Researcher: The target is the TfoX N-terminal domain-containing protein from Alphaproteobacteria, and the shown chain may be only one domain of it. The binder is a 76-residue miniprotein. Here are both chains.
Target sequence: MSHDTPPNAVSAKTNPVQLFLQNVFVSDPRVTTPAYRSARFGSNGFKIGGKVFAMEWQGALAVKLPAQRVCDLAVKGTGTPLQMGNRRMKEWLVTEDQATWPALAMEARDHMILLHGSC
Starting binder sequence: SRAALLRMLNDEKRYLSRRIRALKKRRAAHRKQAKQDPQNKQQLRRAIFDDSSKIEEAEINKYGVEQFIKAVEAAA

Predicted structure:
Amino acid sequence: MSHDTPPNAVSAKTNPVQLFLQNVFVSDPRVTTPAYRSARFGSNGFKIGGKVFAMEWQGALAVKLPAQRVCDLAVKGTGTPLQMGNRRMKEWLVTEDQATWPALAMEARDHMILLHGSC
Amino acid sequence: SRAALLRMLNDEKRYLSRRIRALKKRRAAHRKQAKQDPQNKQQLRRAIFDDSSKIEEAEINKYGVEQFIKAVEAAA
């Protein structure tokens, strides 16, 4: 049984979202994976060009997508926009629906690749 | 221990606060520079975009740390 850990703590404890993201992106040279041995919290984001597009959020997958896409997915019940108290992050979708994780993670990667190339 | 965990979490919160302030200062400087130097407009736009992404990440991470501190304190 996995022990609860603080966000981004490095230890023998397991984070299912983090393991999923590591497995999906281990072979993609465009994706920078978070440092496994970092002592700093807040280092769990998967990045393209130094910009985060996917991470674990409170046990769920959080992915960065265009605001309209996040809205459409929320209407369908796939997930909800990431909420920080009263602040809603319109370009971040949070989902606990593990069946959607592979498609959404790859969609977010492709979105950030496009954003990175446009700048 | 609980006290050591809280000390570590509060240290991380302070680091993230300082990082957010520094990134916002740098972004503001780049925005001012972009108004004054159209020859470097594309390079400055990329720098502003990069800093905005880093600010967003740091704010999200700081909120996560704050929520975890509250949970640890409530369990006491």
How does the starting design sit?

Modeller: Everything here is computed, not measured: the complexes are predicted structures, and each verdict on binding comes from scoring them. In the model, two binder helices lie on the target. Helix 1 uses Met8, Glu12 and Tyr15 around the target's Arg40 and Phe41. Helix 2 does most of the work. Its early part, with Gln42, Arg46 and Phe49, meets the target's Leu115 and Cys119. In the middle, Asp50, Glu56, Glu57 and Glu59 pair with the target's Lys51, Lys64, Lys47 and Arg87. Further along, Ile60 and Tyr63 cover a greasy patch containing the target's Met55, Trp57 and Met84, and Phe68 rests on its Pro7.

Researcher: That design is the first template. Take I60V+Y63V. Ile60 touches the target's Met55, Trp57, Met84, Met89 and Trp92. Tyr63 lies against Trp57, Met84 and Gly85, and hydrogen-bonds to the backbone of Gly85. What happens when both become valine?

Modeller: The candidate is predicted to be severely harmful, so the template stays. The model no longer places the binder with confidence, so there are no new contacts to read. Both replacements remove bulk from a hydrophobic patch, and the second also removes an aromatic ring, which probably leaves the patch poorly filled. The pair can't tell us which one matters more.

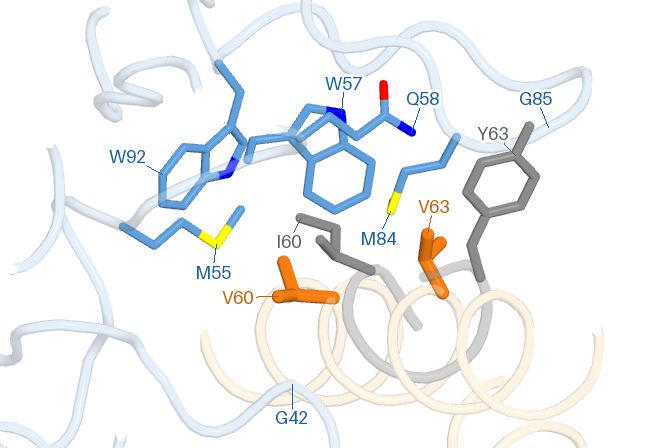
I60V+Y63V near the target's Met55, Trp57 and Met84, with old side chains in gray, new ones in orange and target residues in blue. Each close-up shows one of several predicted models, with close polar atoms joined by dashes; the discussion ignores those that don't recur across predictions.

Researcher: Next is E12A, on helix 1. Glu12 forms a salt bridge with the target's Arg40, hydrogen-bonds to the backbone of Phe41 and leans on Phe41's side chain. Does the template need it?

Modeller: Apparently not: E12A is predicted to be harmless, neither superior nor inferior by the score. Ala12 still touches the target's Arg40, while Phe68 loses its contact with Pro7. The salt bridge may add little because charged groups in reach of water are already well satisfied there. The template is unchanged.

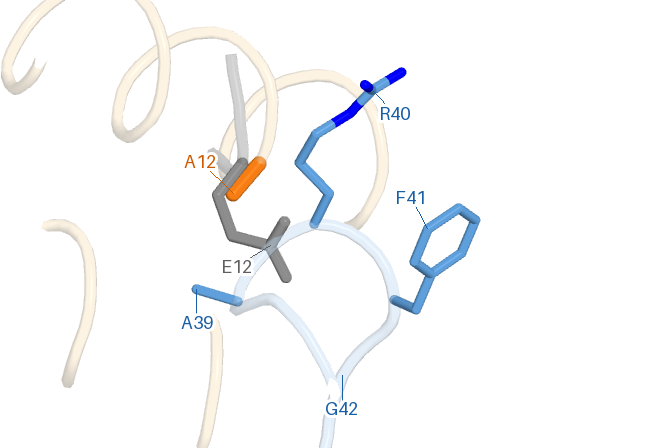
E12A beside the target's Arg40 and Phe41.

Researcher: Now L5M+E59K. Leu5, on helix 1, has no steady contact with the target. Glu59, on helix 2, forms a salt bridge with the target's Arg87. How does this candidate fare?

Modeller: A large predicted loss, and again no trustworthy placement of the binder. E59K puts a positive charge where a negative one faced Arg87, so repulsion is a reasonable suspicion. L5M comes along with it, however, and the blame can't be assigned from this pair. The template stands.

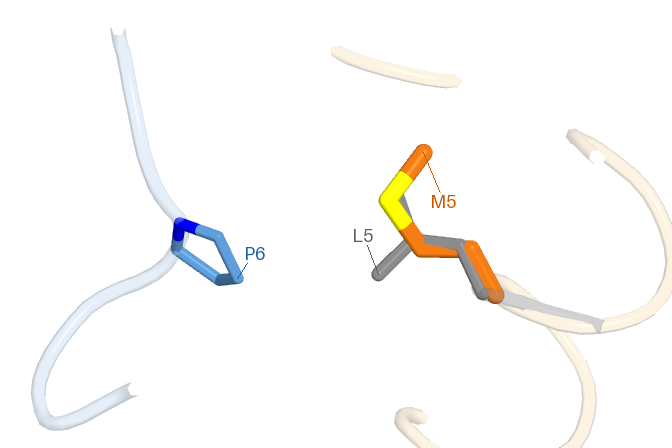
L5M, laid onto the earlier design's pose, near the target's Pro6.

Researcher: Back to position 12 with E12V. The template still has Glu12, with its salt bridge to the target's Arg40 and its contacts with Phe41. Does a branched, greasy side chain behave differently from alanine?

Modeller: By the score, no; E12V is also harmless. Val12 makes no steady contact with the target, and two neighbors loosen: Tyr15 leaves Arg40, and Gln42 drops its hydrogen bond to the backbone of Cys119. As with alanine, the lost salt bridge seems to have been worth little. The replacement is not carried forward.

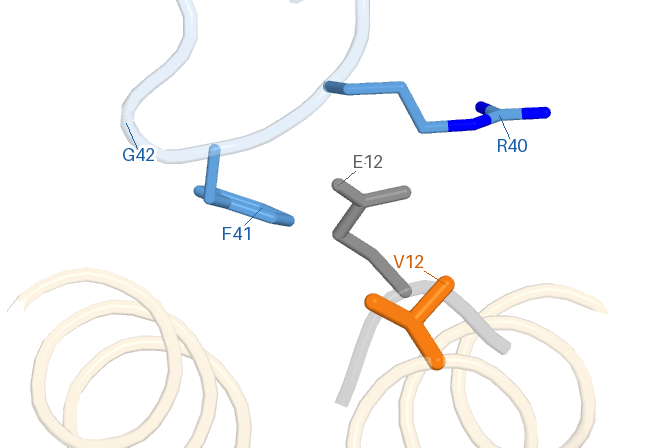
E12V near the target's Arg40, Phe41 and Gly42.

Researcher: S53A is a small change in the middle of helix 2. Ser53 sits against the target's Lys51. Is its hydroxyl doing anything?

Modeller: Nothing the score registers: the candidate is level with the template, which remains. Ala53 keeps the contact with Lys51, though Gln42 loses its hydrogen bond to the backbone of Cys119. Serine and alanine are close in size, which probably explains the tie.

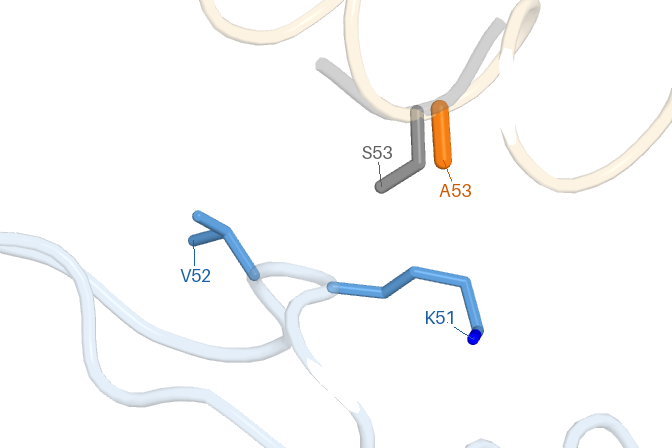
S53A next to the target's Lys51 and Val52.

Researcher: D50N keeps the shape but removes the charge. Asp50 forms a salt bridge with the target's Lys51. Is that charge essential?

Modeller: It is predicted to be dispensable, with no real change in score. Asn50 hydrogen-bonds to the same lysine, and Glu12 gives up its hydrogen bond to the backbone of Phe41. A polar side chain of similar size can presumably stand in for the acid. The template keeps Asp50.

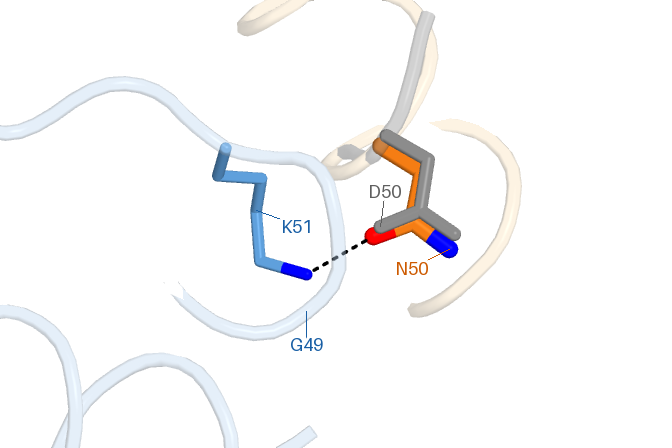
D50N facing the target's Lys51.

Researcher: I60E+G64F returns to the greasy patch. Ile60 covers the target's Met55, Trp57, Met84, Met89 and Trp92, while Gly64 only grazes Trp57. What do an acid at 60 and a ring at 64 do?

Modeller: Together they are strongly harmful in the prediction, and the binder's pose can't be trusted. A charged side chain is a poor match for a hydrophobic patch, and a phenylalanine in place of glycine may crowd it. Either could be at fault, so neither takes the full blame. The template holds.

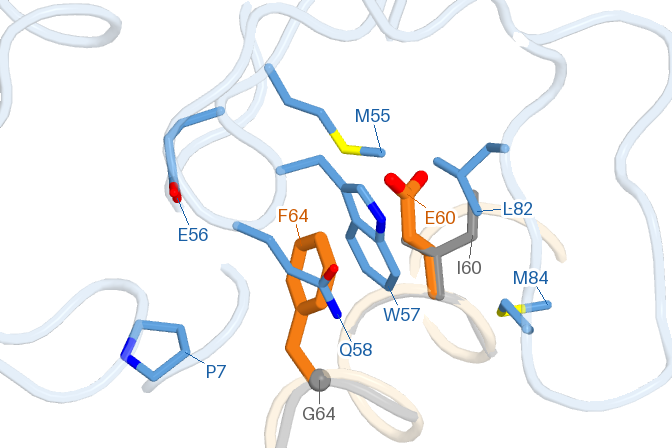
I60E+G64F, laid onto the earlier design's pose, near the target's Met55, Trp57 and Met84.

Researcher: I60F tests the same position alone. The isoleucine's contacts are as before; the phenylalanine is larger and aromatic. Does it fit?

Modeller: It does: I60F is superior by the score, a plain predicted gain, and becomes the new template. Phe60 keeps all five of the isoleucine's contacts and adds the target's Leu82. Elsewhere Phe68 now meets the target's Phe41, while Glu12 loses its contacts with Phe41 and Tyr63 its hydrogen bond to the backbone of Gly85. The broader ring probably covers more of the patch, outweighing those losses.

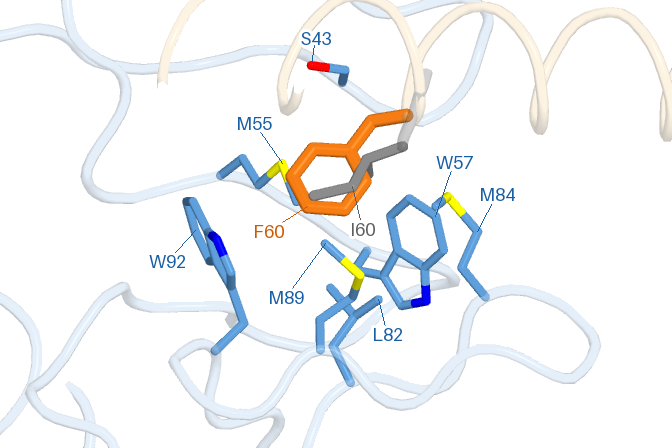
I60F among the target's Met55, Trp57, Leu82, Met84 and Trp92.

Researcher: On this template, L16Y changes helix 1. Leu16 has no steady contact with the target. Can a tyrosine reach it?

Modeller: It reaches, but the score stays about the same, and the template keeps Leu16. Tyr16 hydrogen-bonds to the backbone of the target's Phe41, and Glu12 regains its contacts there. Against that, the binder's Arg46 comes near the target's Lys51, a meeting of like charges that may offset some of the benefit.

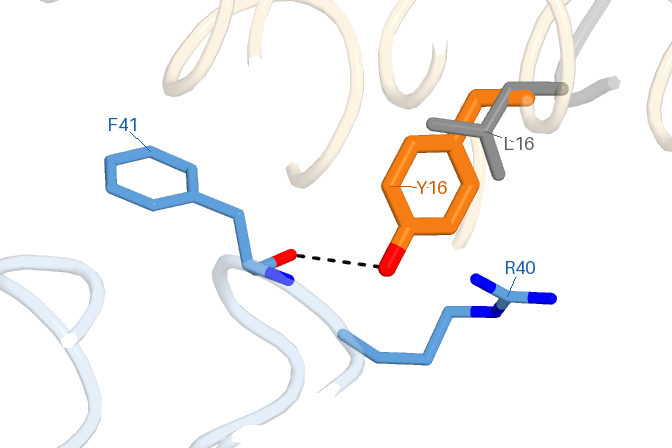
L16Y near the target's Arg40 and Phe41.

Researcher: E59M replaces the acid that forms a salt bridge with the target's Arg87. What does a long, uncharged side chain do there?

Modeller: It is predicted to be harmless. Met59 touches the target's Met84, Arg87 and Met89, so hydrophobic contact probably makes up for the lost charge pairing. This also shows that losing the salt bridge is not enough to explain the failure of L5M+E59K. Glu59 stays in the template.

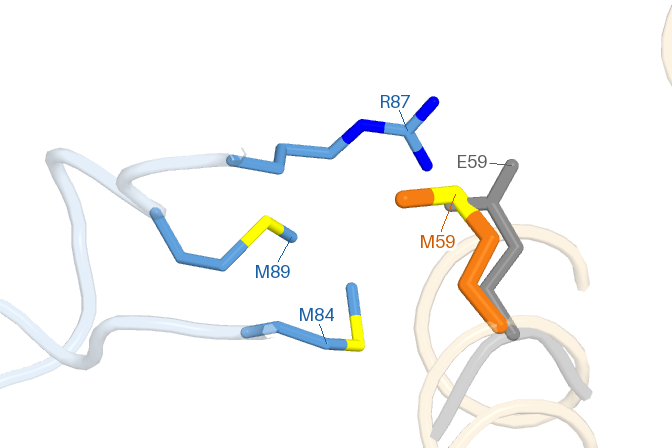
E59M against the target's Met84, Arg87 and Met89.

Researcher: G64N gives position 64 a small polar side chain. In the present template Gly64 has no steady contact with the target. Is there room?

Modeller: There seems to be, since the candidate scores on a par with the template. Asn64 only brushes the target's Trp57, and Val65 lets go of Phe41. With so little touching, a neutral result is unsurprising. The glycine remains.

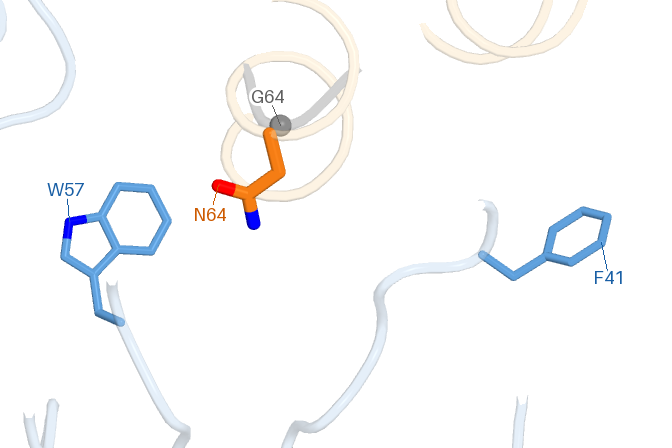
G64N near the target's Trp57 and Phe41.

Researcher: D50T+F68A touches both halves of helix 2. Asp50 forms a salt bridge with the target's Lys51, and Phe68 lies on its Phe41. What follows?

Modeller: A plain predicted loss; the template is kept. Neither new side chain holds a steady contact, and the binder shifts on the target. Glu57, Phe60 and Asn61 move onto Phe41, but Leu9 leaves it, Phe49 loses Met112 and Glu57 loses its salt bridge with Lys47. Removing a ring and a charge together plausibly weakens the hold, though their shares can't be separated.

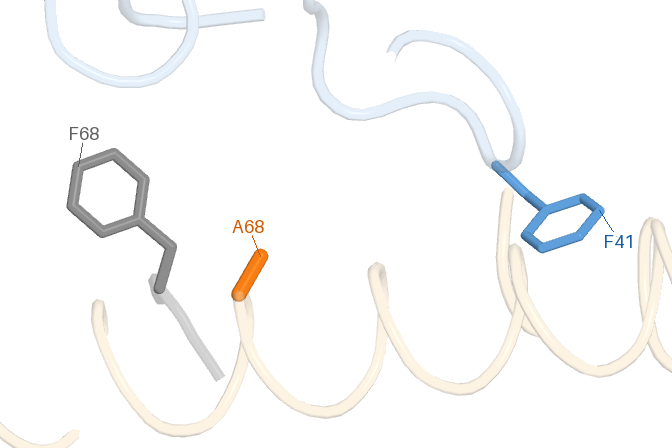
F68A near the target's Phe41.

Researcher: Q42A sits at the start of helix 2, where Gln42 touches the target's Cys119 and hydrogen-bonds to its backbone. Is that bond needed?

Modeller: The score says it can go; Q42A is harmless. Ala42 touches nothing steadily, and Glu12 picks up a contact with Phe41. One hydrogen bond at the edge may simply be exchanged for water. The template does not change.

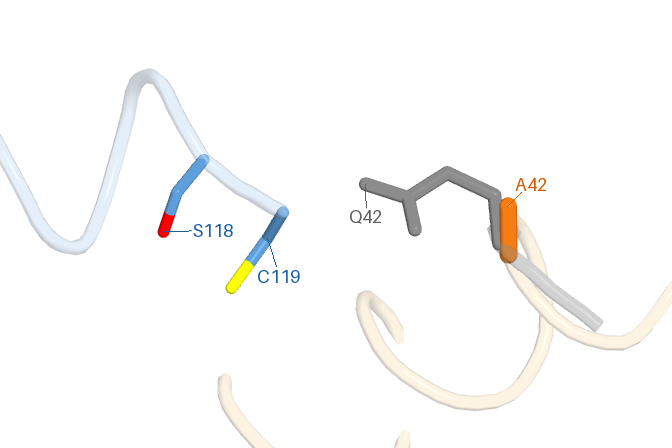
Q42A near the target's Ser118 and Cys119.

Researcher: Q42K+F68A puts a positive charge at 42 and again trims Phe68, which lies on the target's Phe41. Gln42 still has its contacts with Cys119. How does this pair do?

Modeller: It is inferior by the score, a clear loss, and is dropped. Lys42 and Ala68 have no steady contacts, and the neighbors rearrange just as they do in D50T+F68A. Since Q42A alone costs nothing, losing the glutamine's contacts is an unlikely cause. Suspicion falls on the missing ring at 68, although the added lysine charge is not ruled out.

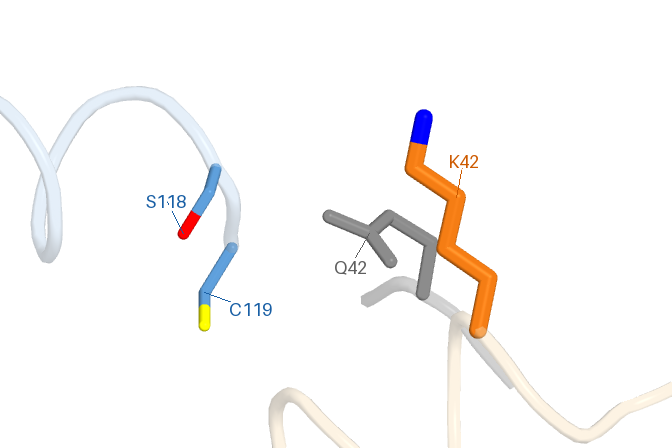
Q42K near the target's Ser118 and Cys119.

Researcher: M8F+L16Y works on helix 1. In the current template, neither Met8 nor Leu16 has a steady contact with the target. Do two aromatic residues help?

Modeller: Yes, the pair is predicted to be helpful, by a plain margin, and it becomes the template. Phe8 just grazes the target's Ala39 and Phe41. Tyr16 lies on Arg40 and hydrogen-bonds to the backbone of Phe41, where Glu12 also returns; Asn61 hydrogen-bonds to the backbone of Gly42. L16Y alone is neutral, so M8F seems to matter, by itself or in combination. Its light contacts don't fully explain the gain.

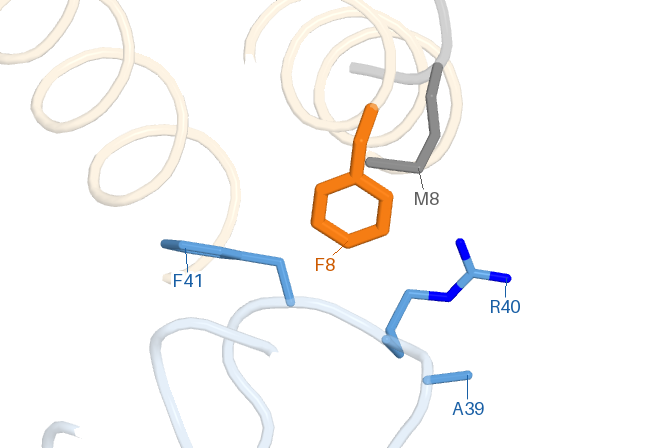
M8F near the target's Ala39, Arg40 and Phe41.

Researcher: F68Y keeps a ring at 68 and adds a hydroxyl. In this template Phe68 rests on the target's Pro7. Does the extra group matter?

Modeller: Not noticeably; the result is a tie, and Phe68 stays. Tyr68 touches the target's Phe41 instead of Pro7. The two side chains share an aromatic ring, which probably accounts for the similar score.

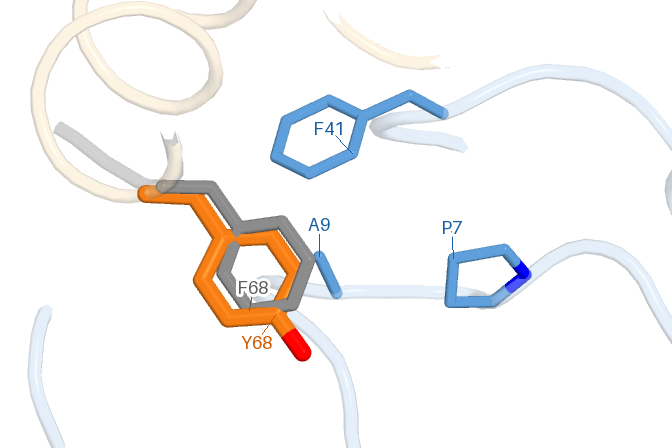
F68Y near the target's Pro7 and Phe41.

Researcher: Which design is best overall, then?

Modeller: The template after M8F+L16Y: the starting design with M8F, L16Y and I60F. It is predicted to be far superior to the start.
Final binder sequence: SRAALLRFLNDEKRYYSRRIRALKKRRAAHRKQAKQDPQNKQQLRRAIFDDSSKIEEAEFNKYGVEQFIKAVEAAA

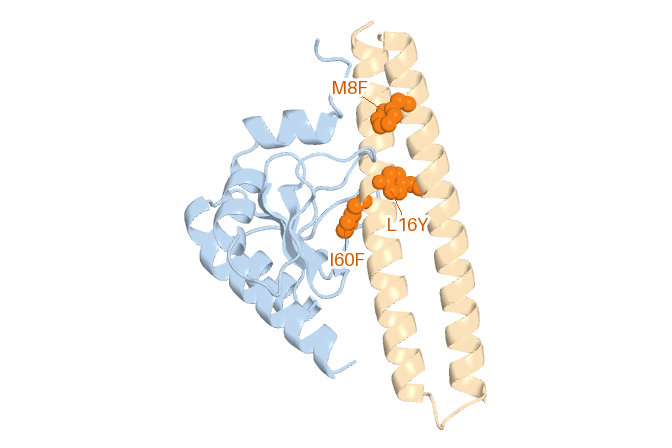
The whole final complex, with the target in pale blue, the binder in pale orange and the changed side chains as orange spheres.

Researcher: So what does this target want from a binder?

Modeller: The predictions favor a large hydrophobic residue at position 60, over the target's Met55, Trp57, Met84 and Trp92. Phenylalanine beats isoleucine there, while valine and glutamate appear only in failed pairs. Tyr63 shares that patch and is best kept, though its one replacement came with another. Position 68 favors an aromatic residue: tyrosine matches phenylalanine, and alanine appears in two losing pairs.

On helix 1, Phe8 with Tyr16 is favored near the target's Arg40 and Phe41, but tyrosine alone isn't enough.

The target's lysines and arginines suit acids such as Glu56 and Glu57, which remain untested. Single salt bridges can be expendable: Glu12 tolerates alanine or valine, Asp50 tolerates asparagine, and Glu59 tolerates methionine. Ser53 and Gln42 tolerate alanine, and Gly64 tolerates asparagine.

What to avoid is shrinking or charging the greasy patch and losing the ring at 68. Adding lysine opposite the target's basic residues is also a risk, though E59K was never tried alone.